Biochemist: An exposed phenylalanine sits on a strand at this site of the peptidyl-prolyl cis-trans isomerase CYP18-2, with loops rich in polar residues nearby. The binder is a helical minibinder of 76 residues.

The target sequence is MSARPEGSPPEVTLETSMGPFTVEMYYKHSPRTCRNFLELSRRGYYDNVLFHRIVKDFIVQGGDPTGTGRGGESIYGSKFEDEINKELKHTGAGILSMANAGPNTNGSQFFITLAPQPSLDGKHTIFGRVCRGMEVIKRLGSVQTDNTDRPIHEVKILRTKVID

The starting binder is SREELERLLREYQAADAAYEEYVIIVEVRQRLADENGGPTSEYGRKKLHNARNAAANAERMKELLPKVLAAARRVQ

How do they meet?

Structural biologist: The structures and the effect of every edit are computed, with nothing measured in a lab. The binder's first helix runs across that phenylalanine, target F58, and its strand neighbours R53 and V55. The second helix reaches target K56 and the loop from T145 to D149. Each mutant is compared with the parent, meaning the best design so far.

Biochemist: What does H49P do?

Structural biologist: It gives a predicted loss. In the parent, H49 on the second helix rests against target N147 and hydrogen-bonds to its backbone. The mutant has no reliable placement on the target, so its contacts are unknown. Proline lacks the amide hydrogen a helix needs, and probably distorts this one as well as removing the histidine ring.

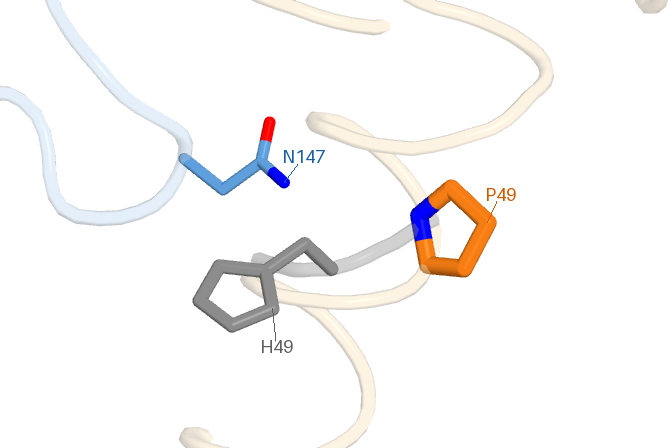
Binder edit H49P beside target N147, with the old side chain gray, the new one orange and target residues blue. These views use one predicted model apiece and draw its polar contacts as dashes; a bond that most other predictions lack is treated as absent in the text.

Biochemist: And E20W, on the first helix?

Structural biologist: The prediction is a loss. Binder E20 forms a salt bridge with target K123, and with tryptophan the complex becomes uncertain. That need not mean the charge is essential, since a bulky, largely nonpolar ring may simply sit badly at this polar spot.

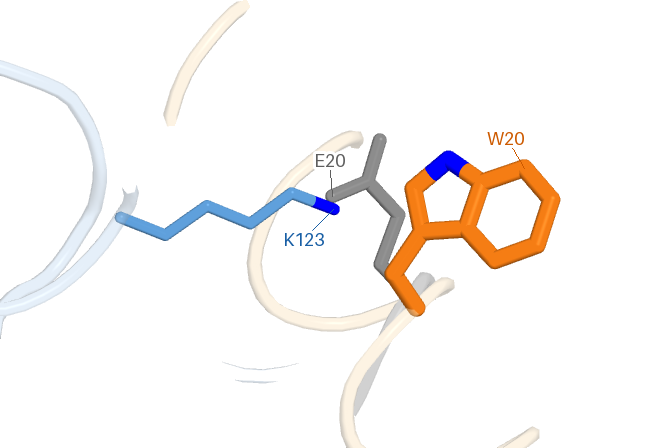
Binder edit E20W near target K123.

Biochemist: What happens with E21R?

Structural biologist: A loss is predicted. The parent's E21, on the first helix, makes a salt bridge with target R53 and lies against F58. The mutant finds no dependable binding position. A likely cause is that the edit replaces an attractive pair with two positive charges facing each other.

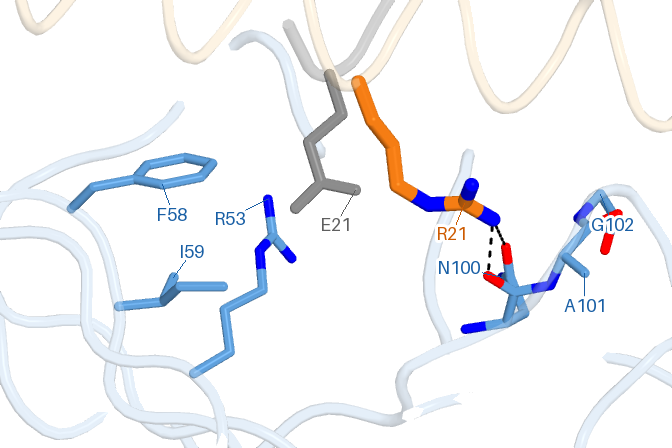
Binder edit E21R with target R53, F58, I59 and N100 to G102.

Biochemist: How does V28K fare?

Structural biologist: It comes out as a predicted loss. Binder V28, further along the first helix, packs against target D57. Lysine might seem a natural partner for an aspartate, but the mutant cannot be placed with confidence. Perhaps the position needs compact nonpolar packing, which a long, charged side chain supplies poorly.

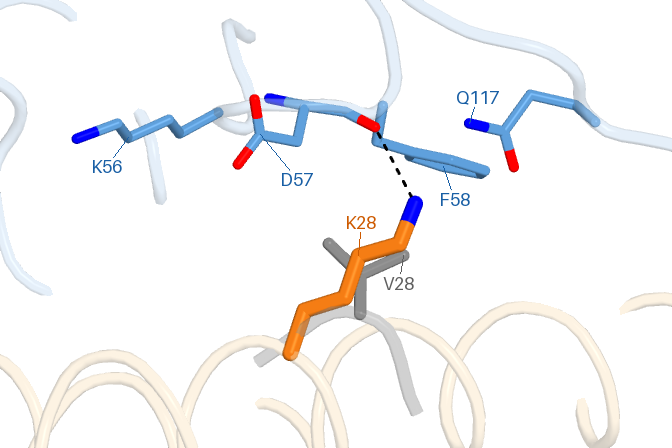
Binder edit V28K with target K56, D57, F58 and Q117.

Biochemist: What about L32R, one turn on?

Structural biologist: That edit brings a predicted loss. The parent's leucine touches target D57, while the arginine mutant has no settled arrangement. Target K56 is next to that aspartate, so its positive charge may repel arginine, or the new side chain may be too long.

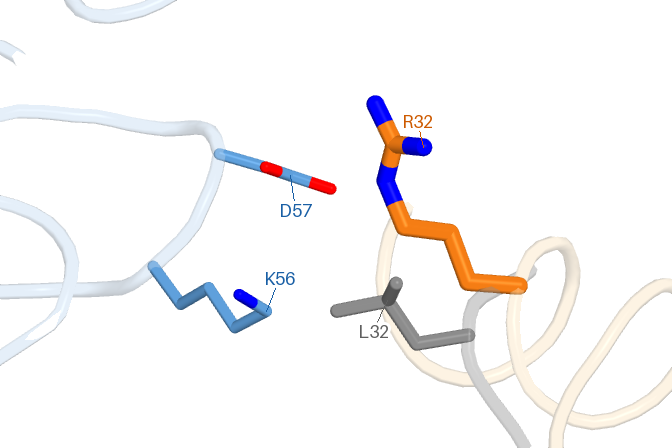
Binder edit L32R, overlaid on the parent's pose, beside target K56 and D57.

Biochemist: On the second helix, what comes of K46Y?

Structural biologist: The result is a predicted loss. Binder K46 hydrogen-bonds to both the side chain and the backbone of target T145. With tyrosine, the docking is unreliable. A flexible lysine can offer several hydrogen bonds from its tip, and a rigid ring with one hydroxyl probably cannot reproduce that geometry.

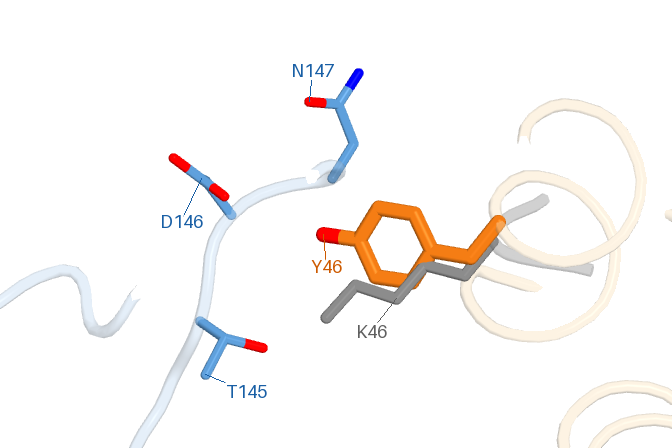
Binder edit K46Y with target T145, D146 and N147.

Biochemist: What is the effect of I24N?

Structural biologist: A predicted loss. I24 on the first helix packs against target F58 and S119, and the asparagine mutant yields no trustworthy complex. The polar amide presumably covers the aromatic ring less well, and asparagine is also less comfortable in a helix.

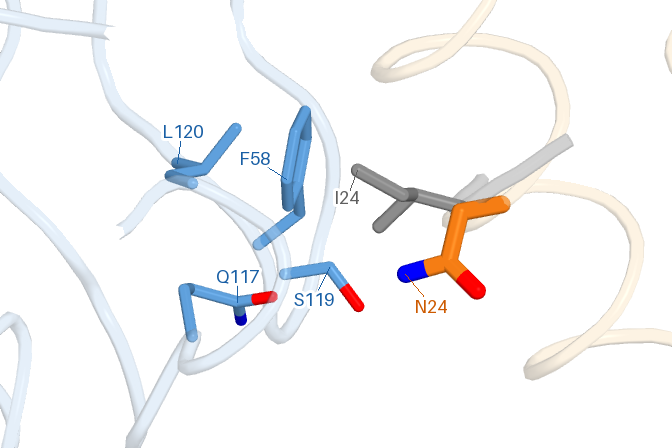
Binder edit I24N, overlaid on the parent's pose, with target F58, Q117, S119 and L120.

Biochemist: And Y43L?

Structural biologist: The mutant shows a predicted loss. Y43 on the second helix lies against target K56, whereas leucine leaves the binder's position in doubt. An aromatic face suits a lysine's long chain and positive tip, and the shorter leucine may lack the reach and surface to replace it.

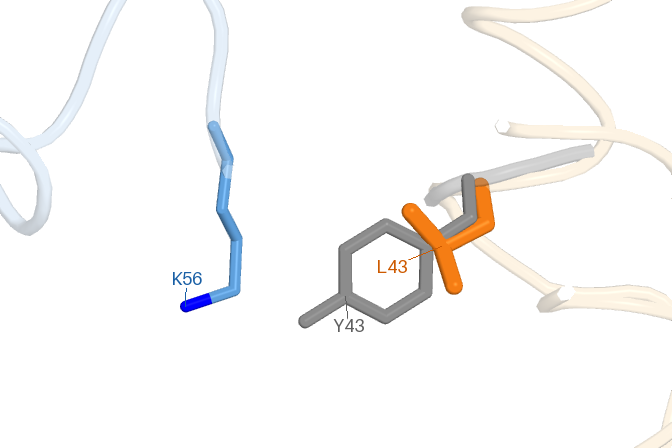
Binder edit Y43L, overlaid on the parent's pose, beside target K56.

Biochemist: How does V28I turn out?

Structural biologist: It gives a large predicted gain. Valine packs against target D57, and isoleucine keeps that contact while also reaching F58. Binder E21 meanwhile stops touching F58. The added carbon seems to extend the nonpolar cover over the ring without the charge that lysine brings. This mutant becomes the parent.

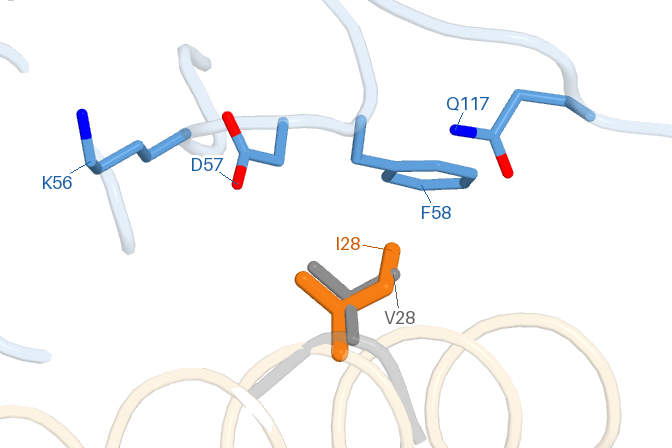
Binder edit V28I with target K56, D57, F58 and Q117.

Biochemist: What does A14V do?

Structural biologist: A large loss is predicted. Binder A14, early in the first helix, only grazes target A101, yet the valine mutant has no convincing placement. So faint a contact doesn't explain the result. Branching may crowd the target loop or weaken the helix.

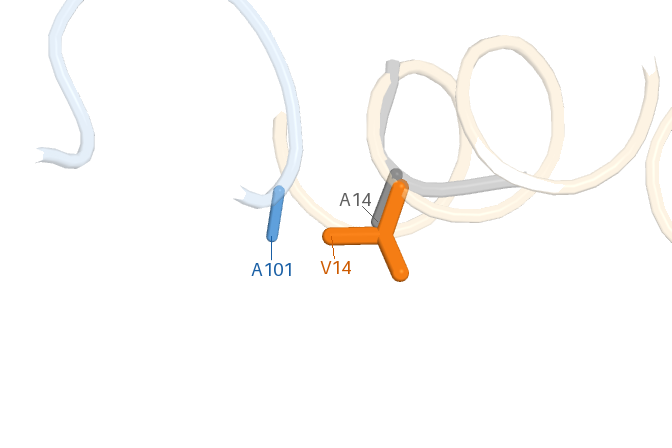
Binder edit A14V, overlaid on the parent's pose, near target A101.

Biochemist: What about L32Q?

Structural biologist: This one is a predicted gain. In the current parent, L32 packs against target K56. Glutamine instead hydrogen-bonds to the K56 backbone and to D57, although binder I28 gives up its D57 contact. A neutral amide appears to suit this loop, satisfying polar groups without arginine's length or charge. The parent now carries V28I and L32Q.

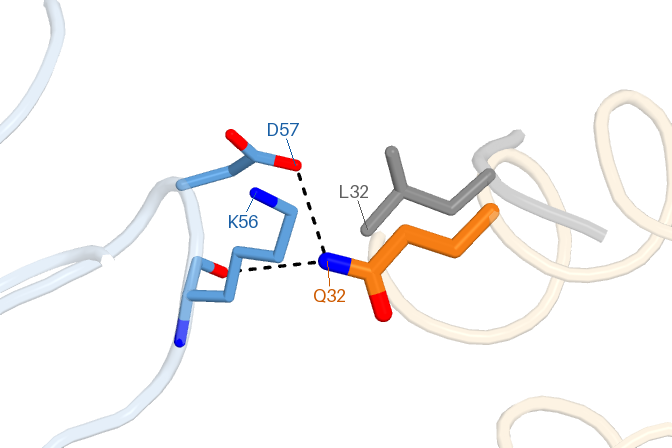
Binder edit L32Q beside target K56 and D57.

Biochemist: And E20K?

Structural biologist: The prediction is essentially unchanged. The salt bridge from binder E20 to target K123 disappears, and the new lysine only brushes K123. That bridge apparently contributes little, which suggests that tryptophan's trouble here is its bulk or nonpolar character. The parent keeps E20.

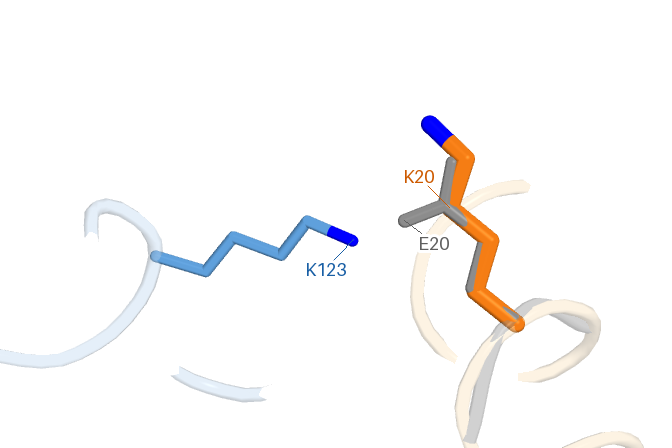
Binder edit E20K near target K123.

Biochemist: What comes of R29A?

Structural biologist: It brings a large predicted loss. R29 on the first helix forms a salt bridge with target D149, and with alanine the complex is no longer well defined. A methyl group can neither span that gap nor hydrogen-bond, so the loss may reflect a missing polar link to the loop.

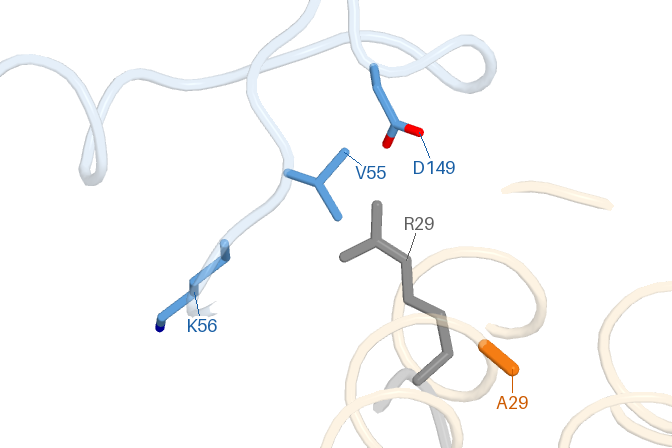
Binder edit R29A with target V55, K56 and D149.

Biochemist: How does I25F fare?

Structural biologist: The prediction shows a large loss. Binder I25, in the middle of the first helix, packs against target V55 and F58. The phenylalanine mutant has no credible fit. Both side chains are hydrophobic, so shape is the likely problem, with the broad ring crowding a space that isoleucine already fills.

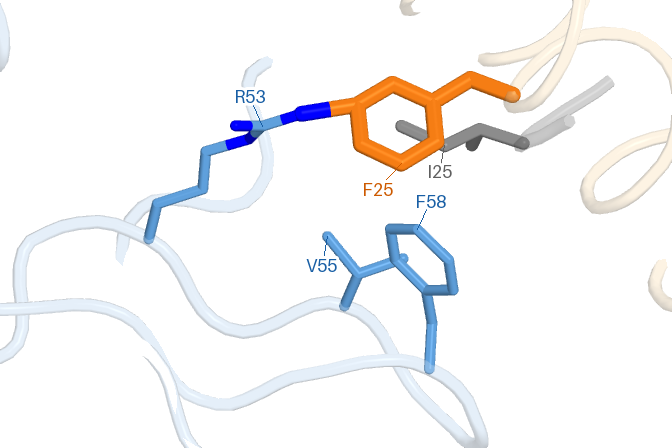
Binder edit I25F with target R53, V55 and F58.

Biochemist: What happens with R29Q?

Structural biologist: A gain is predicted. The salt bridge to target D149 becomes a hydrogen bond from glutamine, and the second helix adjusts its contacts. Binder N50 now also hydrogen-bonds to D149, K46 packs against T145, and H49 packs against T148 while losing its bond to the N147 backbone. Taken with the alanine mutant, this suggests that the position needs polar reach but no positive charge. The shorter glutamine may let the loop settle against the second helix. The parent takes on this edit.

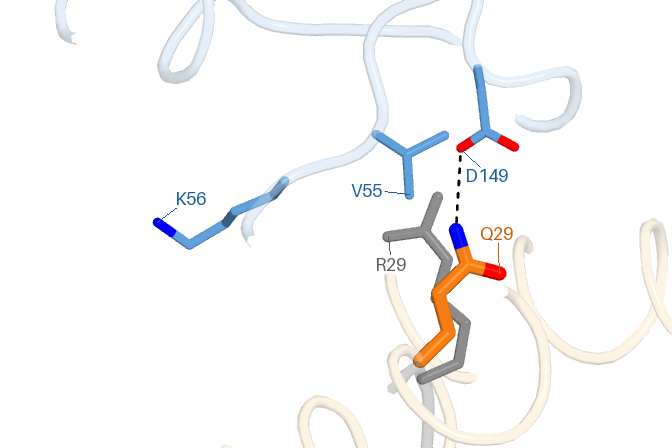
Binder edit R29Q with target V55, K56 and D149.

Biochemist: And A17P?

Structural biologist: It produces a large predicted loss. Binder A17 makes only faint contact with target A101 and G102, and the proline mutant cannot be positioned reliably. Those contacts explain little. More probably, proline disrupts the first helix, which presents much of the interface.

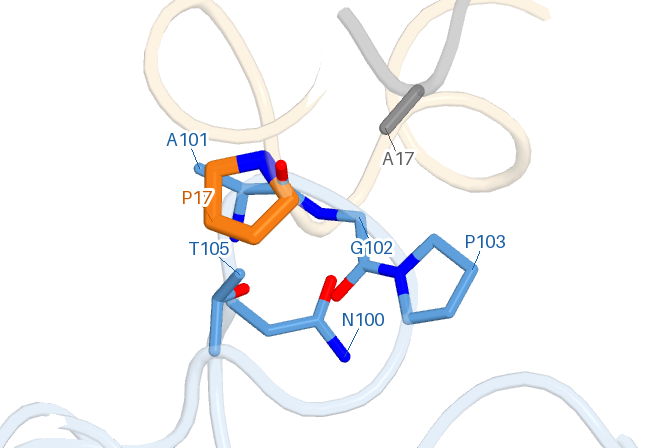
Binder edit A17P, overlaid on the parent's pose, with target N100 to P103 and T105.

Biochemist: Which design is best overall?

Structural biologist: The one carrying V28I, R29Q and L32Q. It shows a large predicted gain over the start, and its interface is modelled with confidence.

Its sequence is SREELERLLREYQAADAAYEEYVIIVEIQQRQADENGGPTSEYGRKKLHNARNAAANAERMKELLPKVLAAARRVQ

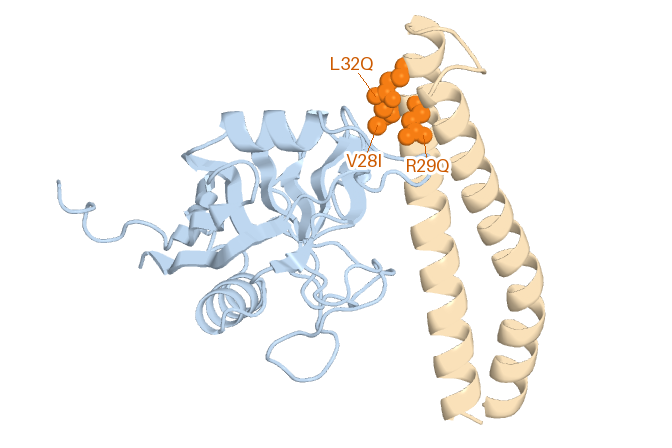
The whole final complex, with the target pale blue, the binder pale orange and the side chains changed by V28I, R29Q and L32Q as orange spheres.

Biochemist: So what does this target want from a binder?

Structural biologist: The predictions favor branched, nonpolar side chains around target F58, with isoleucine at binder positions 24, 25 and 28. Beside that patch, they favor an acid at binder 21 facing target R53, and neutral amides at binder 29 and 32, hydrogen-bonding to target D149 and to the K56 backbone and D57. On the second helix, they favor keeping Y43 against target K56, and K46 and H49 along the T145 to D149 loop, where binder N50 also bonds, though it is never varied.

Binder position 20 accepts either glutamate or lysine, but tryptophan is disfavored. The predictions also argue against positive charge at 21, 28 or 32, an aromatic ring at 25 or 46, asparagine at 24, leucine at 43 and trimming 29 to alanine. They favor keeping the small alanines at 14 and 17, and keeping proline out of both contact helices.